# Reshaping a nanobody against a Clostridioides difficile DUF4116 protein

A glutamate on a helix of the target, a DUF4116 domain-containing protein from Clostridioides difficile, lies beside two binding loops of the starting nanobody, CDR2 and CDR3. Every structure and outcome here is a computed prediction, and none comes from an experiment.

Target sequence: MLREDIDIDWIKEHPWDLKDAKVQTYEMCIESIKKDGLFLKDIRWDELDFNKEQINNLCLIAVKENGLALEYVKKQTEEICILAIKDSSYSFKYVKEQTPKICSIAVKEDIGALKYVENQTP

Starting nanobody: QVQLVESGGGSVQAGGSLRLSCAASGYTSDDITFGWFRQAPGKEREGVAALLVIIDDTYYADSVKGRFTVSLDNAKNTVYLQMNSLKPEDTALYYCAAKNDFLPGYLDPELYDYWGQGTQVTVSA

Backbone model:
């Protein structure tokens, strides 16, 4: 059940409760994902009036905190992917569009990333 | 806390090259973004180039792509702007700037918190 008593002050102390908040403000989302980037999965995008810049910034902050949050990013930019991979090379498996730059960085971070490259080049 | 001091400006004929330097101090993490901005007389300050340190990525205004290159020498904490194939329209006061985040808006001067005093570049026909 969604709770009306969860506000920004609550989230600052209990960042894991974002999923239970009746209202998710941009500031609450920021504070939650700063503590654990995987809380990106708890944001109810369809109920929110965030513009594209806010959505992109939330994704950047989330993958900076935890690269594995890339799994929950709907619109992946090259910048978001690179930042995720530099935090956790394992996040490469979640990249939807593998550009040469992304692949080069992923392999440089972990040679085992080669097994996830869809169109290998020399 | 971030302090920026530009140098390397001067006068050059069209087609020439200049390299601007920006000595940076007072930053402690890779989350910093450096930018080069310019302001010609009677015009608004505009973004020229930016360096996103955390992923070592660069951004350029369309008017300078292929001619200008921004870089960072980590050992000297110095940001460079290499300007090649200079044109009279590149004449401006050039500023080094920084912001303590890695978020987009790399060429937007309103998002930068720390500014140098500027160095003049004059390109004669």
């Amino acid at each position: 059940m969604l709770r009306e008593d969860i506000d920004i002050d609550w989230i600052k102390e209990h960042p894991w409760d974002l999923k239970d908040a009746k209202v998710q403000t941009y500031e609450m989302c920021i504070e939650s994902i700063k503590k654990d980037g995987l809380f990106l999965k708890d944001i109810r995008w369809d109920e929110l009036d965030f513009n594209k810049e806010q959505i992109n910034n939330l994704c950047l902050i989330a993958v900076k905190e935890n690269g594995l949050a890339l799994e929950y990013v709907k619109k992946q930019t090259e910048e978001i992917c690179i930042l995720a991979i530099k935090d956790s090379s394992y996040s490469f498996k979640y990249v939807k569009e593998q550009t040469p730059k992304i692949c080069s960085i992923a392999v440089k971070e972990d040679i085992g990333a080669l097994k996830y490259v869809e169109n290998q080049t020399p | 806390q971030v302090q920026l001091v530009e140098s390397g400006g001067g006068s050059v004929q069209a087609g020439g090259s200049l390299r601007l330097s920006c000595a940076a101090s007072g930053y402690t993490s890779d989350d910093i973004t450096f930018g080069w901005f310019r302001q010609a007389p009677g015009k608004e300050r505009e973004g020229v180039a930016a360096l996103l340190v955390i992923i070592d990525d660069t951004y350029y205004a369309d008017s300078v792509k292929g001619r200008f290159t921004v870089s960072l020498d980590n050992a000297k904490n110095t940001v460079y702007l290499q300007m090649n194939s200079l044109k009279p329209e590149d004449t401006a006061l050039y500023y080094c700037a920084a912001k303590n985040d890695f978020l987009p808006g790399y060429l937007d001067p309103e998002l930068y918190d720390y500014w140098g005093q500027g160095t003049q570049v004059t390109v004669s026909a």

That glutamate is the target's E79. Numbering runs sequentially along each chain, without an antibody scheme. Every replacement is in the nanobody, and each candidate is compared with the parent sequence, the best design up to that point.

## L52F and Y59F

What happens with phenylalanine at two CDR2 positions? L52 rests against the target's E79, which Y59 only grazes.

The candidate ranks worse in the prediction and has no reliable pose. Extra bulk at 52 or the missing hydroxyl at 59 could be responsible.

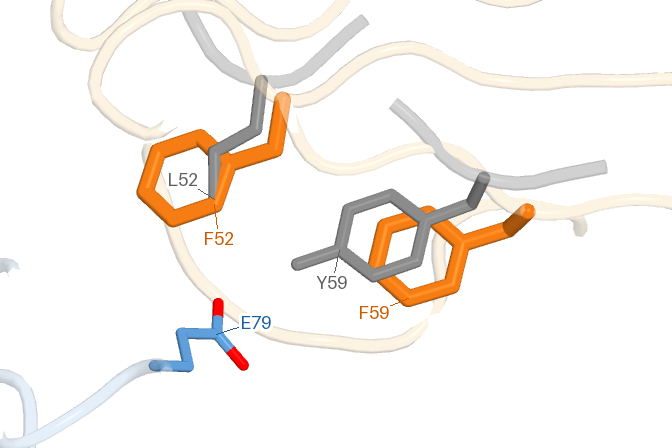
L52F and Y59F beside target E79, with old side chains in gray, new ones in orange and target residues in blue. Each close-up shows one of several predicted models, with close polar atoms joined by dashes; some don't hold up in repeat predictions, and the text doesn't count them.

## I55K and F102L

How do a lysine in CDR2 and a leucine in CDR3 fare together? I55 lies against the target's E79, I82, L83 and K86, and F102 against L60, I61, K64 and L83.

Computed binding goes down sharply, and the pose becomes uncertain. Putting charge on a greasy patch and removing a broad ring are both plausible costs.

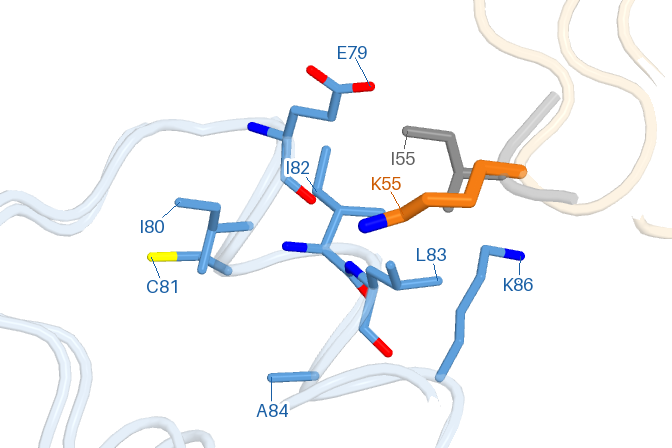
I55K laid onto the parent's pose, near target E79, I82, L83 and K86.

## P104Y

What does tyrosine do in place of this CDR3 proline? P104 touches only the target's L60.

The replacement is predicted to improve binding and joins the parent sequence. Y104 lies against the target's N56, N57, L60 and E79, and hydrogen-bonds to T77 and E79 and, through its backbone, to N57. A long ring with a polar tip seems to suit this mixed surface.

Neighbors adjust: the nanobody's Y106 leaves E79, D57 approaches that like charge, and L103 trades target L60 for I61.

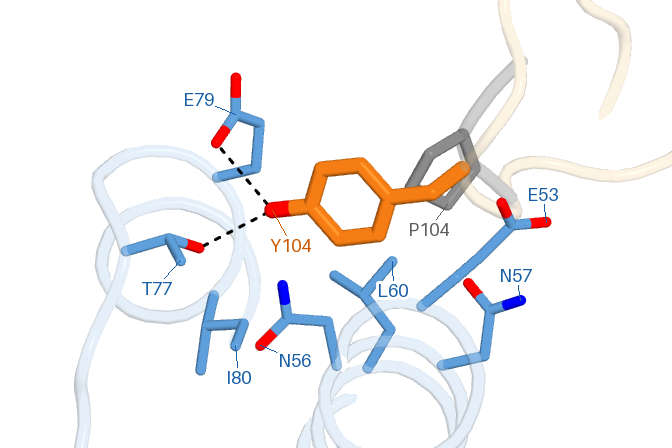
P104Y among target N56, N57, L60, T77 and E79.

## D31Y

Can tyrosine also serve in CDR1? D31 forms a salt bridge with the target's K64.

This candidate comes out far behind in the prediction, without a dependable pose. Tyrosine is bulkier and uncharged, so losing the charge pair is a likely cause.

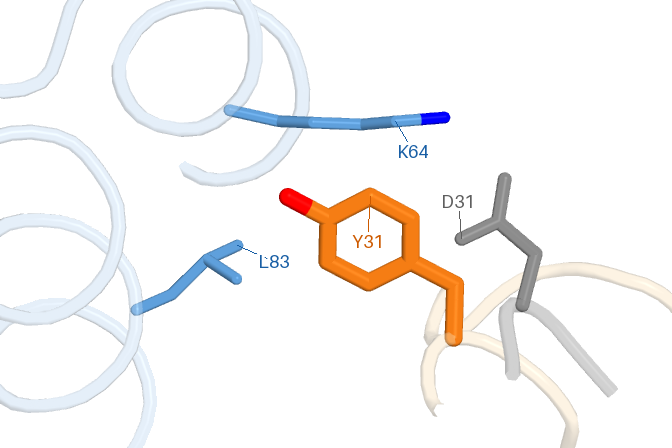
D31Y near target K64 and L83.

## L52Y and L103N

What if two leucines become more polar? L52 now makes no lasting target contact, while L103 sits against the target's N57 and I61.

The pair is predicted to be very harmful, and no clear pose emerges. Asparagine may cover I61 poorly, or tyrosine may crowd CDR2.

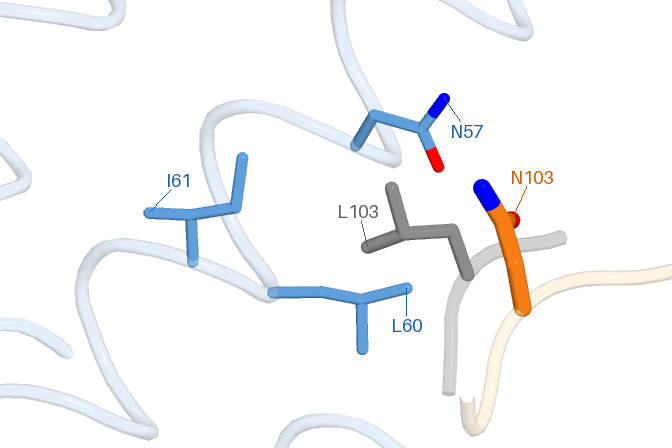
L103N near target N57, L60 and I61.

## N100D

Does adding a negative charge to CDR3 matter? N100 has no consistent contact with the target.

Computed binding goes up, and D100 is carried forward. It makes no consistent contact either, so the contacts do not explain the gain. An effect on loop shape or overall charge is possible.

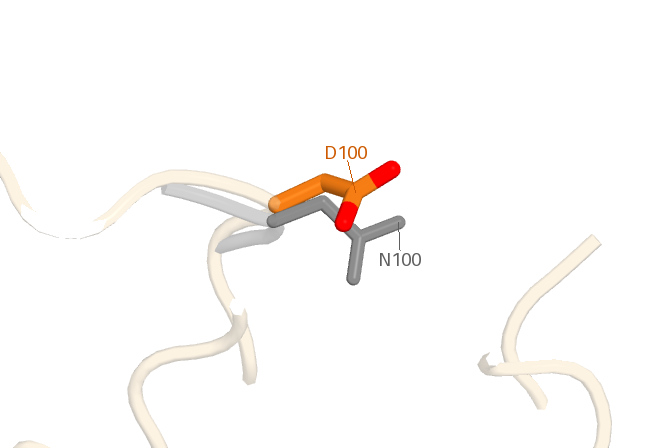
N100D, with no target residue near enough to draw.

## Y104F

What is the effect of removing one hydroxyl? Y104 lies against the target's N56, L60 and E79, with hydrogen bonds to T77, E79 and N57.

The replacement is predicted to impair binding severely. F104 keeps the backbone bond to N57, but loses the other hydrogen bonds and rests against the target's E53 instead. The hydroxyl apparently holds the ring in place.

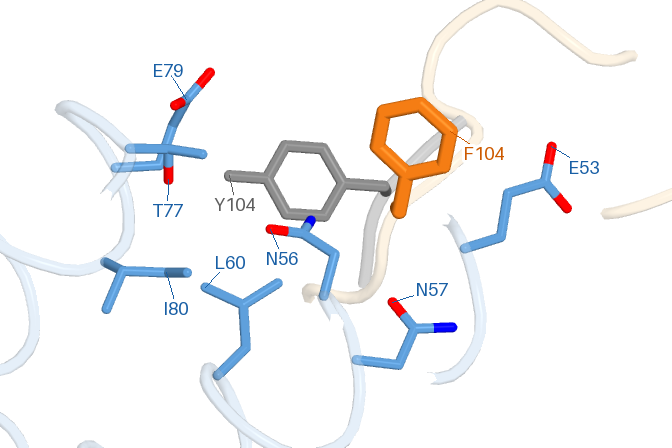
Y104F among target E53, N56, N57, L60, T77 and E79.

## D31M and D57E

What follows when one aspartate becomes methionine and another glutamate? D31 pairs with the target's K64. D57, in CDR2, pairs with K101 but sits near the like charges of E78 and E79.

The candidate ranks far worse in the prediction and cannot be placed reliably. Given D31Y, the lost charge at 31 is the stronger suspect, though neither change is isolated.

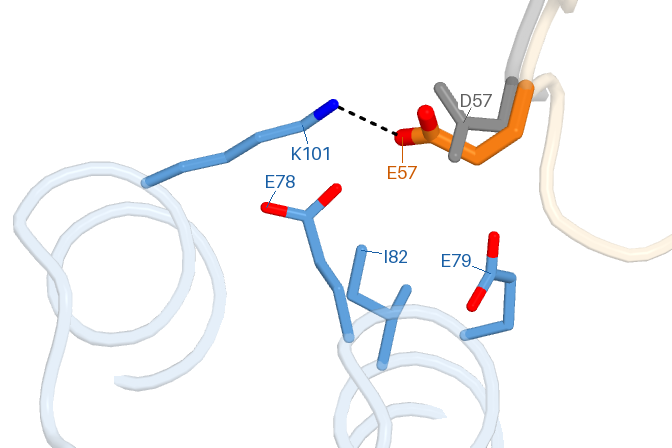
D57E near target E78, E79, I82 and K101.

## D57E and L111K

How does the same glutamate fare alongside a CDR3 lysine? D57 has its salt bridge to the target's K101, near E78 and E79, and L111 has no stable target contact.

The combination is predicted to be helpful, and both replacements enter the parent sequence. E57 keeps the bridge, touches the target's I82 and clears E79, though it stays near E78. K111 forms a new salt bridge with the target's E53. Either improvement in charge matching could account for the gain.

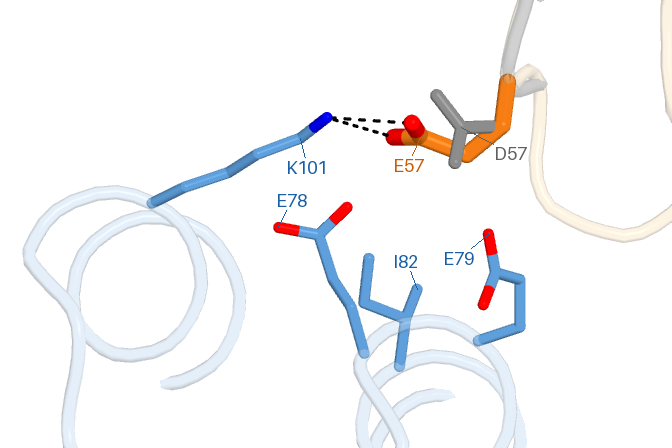
D57E beside target E78, E79, I82 and K101.

## D31Q and Y104W

What do an amide and a larger ring bring? D31 pairs with the target's K64, while Y104 spans N56, N57, L60 and E79 and hydrogen-bonds to T77, E79 and N57.

Computed binding drops steeply. Q31 merely brushes the target's I30, and W104 keeps only its packing against E79. The salt bridge and the tyrosine's hydrogen bonds vanish together, and both losses probably matter.

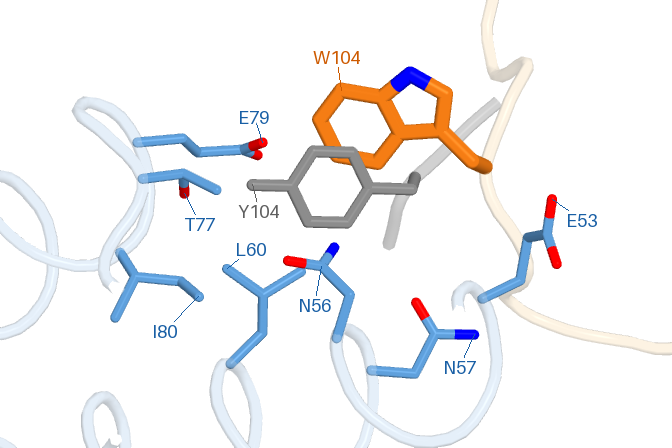
Y104W among target N56, N57, L60, T77 and E79.

## L52K and L103Y

What if the two leucines become lysine and tyrosine? L52 just grazes the target's E79, and L103 nestles against N57, L60 and I61.

The candidate falls far behind in the prediction, with no trustworthy pose. Lysine might be expected to suit E79, but a nearby opposite charge guarantees nothing. It may disturb CDR2, or tyrosine may be too large at 103.

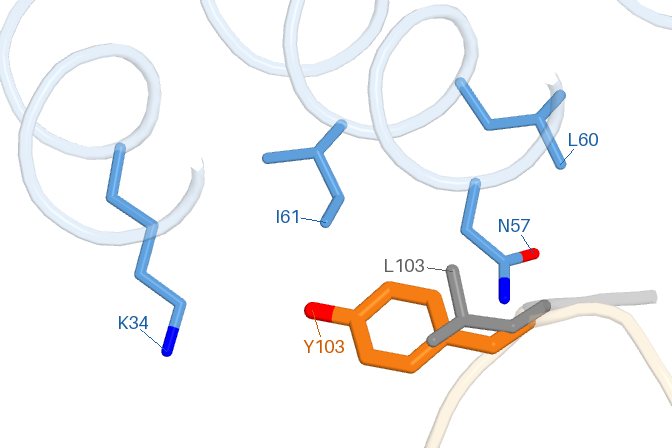
L103Y near target K34, N57, L60 and I61.

## D31W and Y104R

Can tryptophan and arginine take over these positions? D31 holds the target's K64, and Y104 supplies packing around L60 and hydrogen bonds to T77, E79 and N57.

The replacements are predicted to be strongly harmful, leaving the pose unresolved. Arginine could in principle pair with E79, but it lacks tyrosine's ring, and tryptophan cannot form a salt bridge. Their separate costs are unknown.

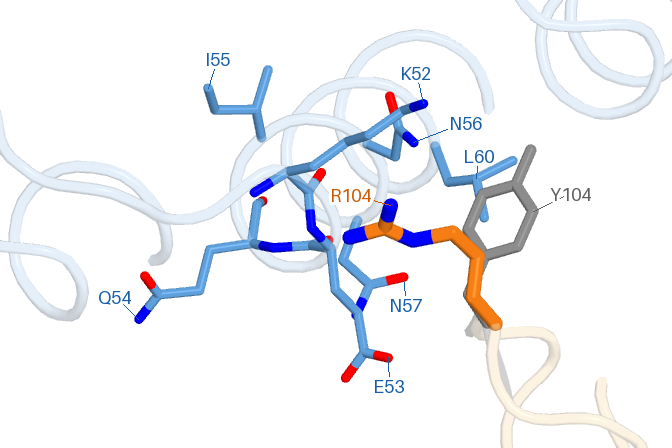
Y104R laid onto the parent's pose, near target E53, N56, N57 and L60.

## E57Q

What does neutralizing this glutamate do? E57 pairs with the target's K101, touches I82 and lies near E78.

The change is predicted to be harmless but no help, so E57 stays. Q57 hydrogen-bonds to K101. Relief from repulsion by E78 may offset the lost salt bridge and packing.

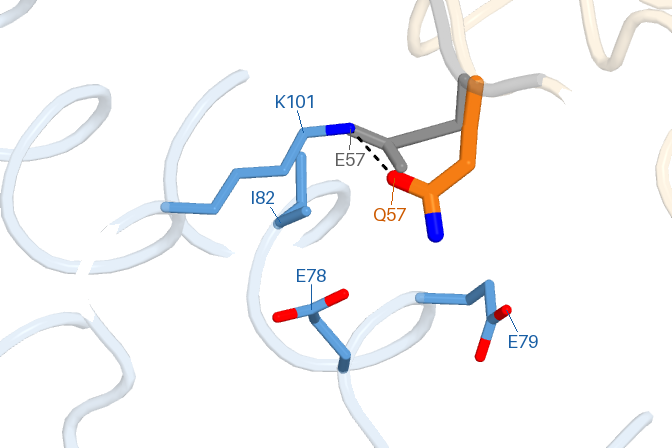
E57Q near target E78, E79, I82 and K101.

## D56G

What happens when a CDR2 side chain is removed? D56 has no persistent target contact.

Computed binding is essentially unchanged, and the parent sequence stands. G56 makes no persistent contact either, which suggests that this side chain contributes little.

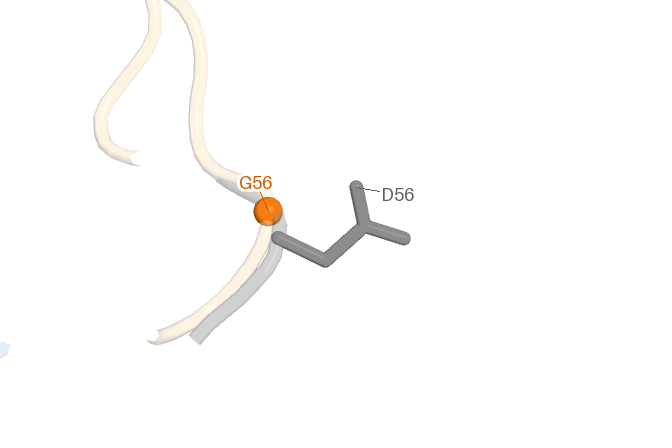
D56G, with no target residue within drawing distance.

## L52S and D56G

What if serine at 52 accompanies that glycine? L52 skims the target's E79, and D56 makes no regular contact.

The candidate comes out level in the prediction and is not adopted. S52 has no lasting contact, G56 grazes the target's K86, and the nanobody's I55 exchanges its packing on K86 for a backbone hydrogen bond. Leucine at 52 therefore seems dispensable.

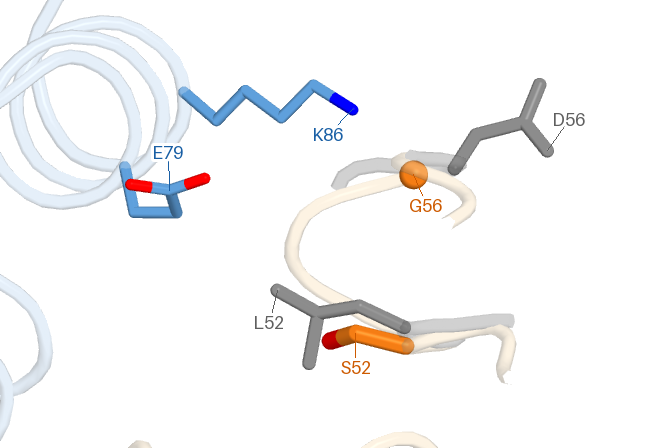
L52S and D56G near target E79 and K86.

## I55V

How does a side chain one carbon shorter fare? I55 touches the target's E79, I82, L83 and K86.

Valine is predicted to impair binding greatly. It retains I82 and L83 but no longer reaches E79 or K86. Reach along this helix seems to matter as well as hydrophobicity.

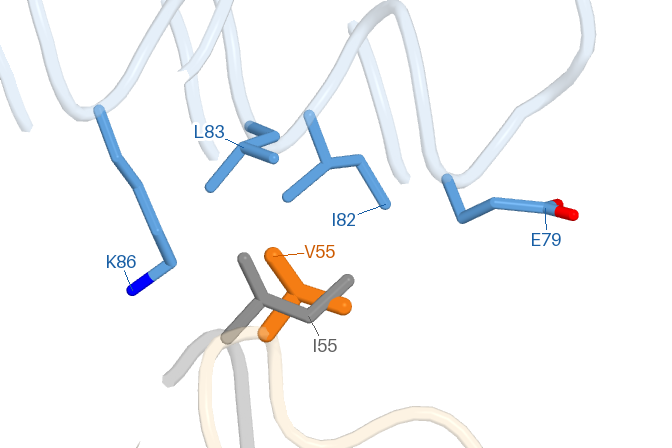
I55V beside target E79, I82, L83 and K86.

## F102M

Can a flexible hydrophobic chain stand in for a ring? F102 covers the target's L60, I61, K64 and L83.

Computed binding goes down by a wide margin. M102 loses L83, and the nanobody's L103 loses the target's L60. The ring probably links the two helices and supports its neighbor.

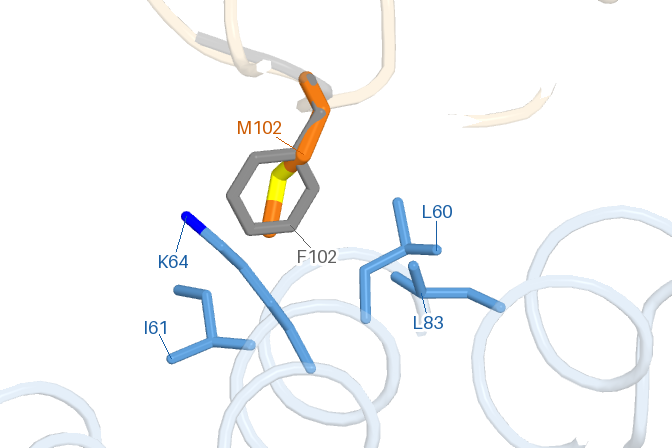
F102M among target L60, I61, K64 and L83.

## What this target wants from a binder

The best design carries D57E, N100D, P104Y and L111K. It ranks far better than the start in predicted binding, and its interface is modelled with confidence.

Final nanobody: QVQLVESGGGSVQAGGSLRLSCAASGYTSDDITFGWFRQAPGKEREGVAALLVIIDETYYADSVKGRFTVSLDNAKNTVYLQMNSLKPEDTALYYCAAKDDFLYGYLDPEKYDYWGQGTQVTVSA

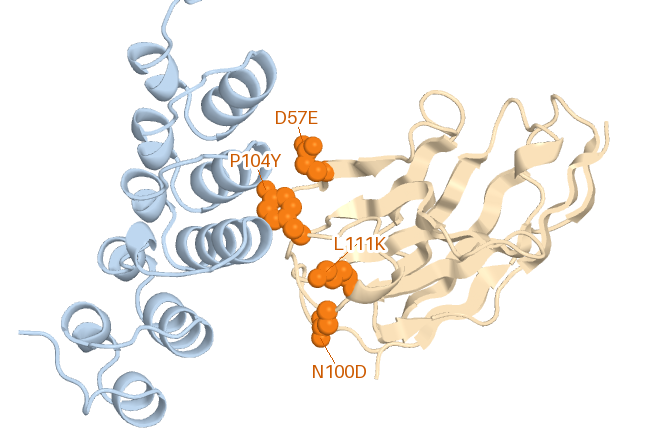
The final complex, with the target in pale blue, the nanobody in pale orange and side chains that differ from the start as orange spheres.

The predictions favor closely fitted hydrophobic side chains over the target's L60, I61, I82 and L83. The nanobody's F102 and I55 are central, since even conservative replacements fare badly. I54 and L103 add packing, although I54 is untested and L103 changes only in pairs.

At 104 they favor tyrosine, whose ring covers the target's L60 and whose hydroxyl can bond to T77 and E79. The nanobody's Y59 also hydrogen-bonds to E79 in the final model.

Around this core they favor aspartate at 31, facing the target's K64, and glutamate or glutamine at 57, facing K101. K111 pairs with the target's E53, though its own contribution is not isolated, and D100 is favored without any lasting contact.

Positions 52 and 56 tolerate small residues, while larger ones at 52 appear only in paired changes that rank worse. Above all, the predictions argue against removing the charge at 31, shortening I55, giving up the ring at 102 or losing the hydroxyl at 104.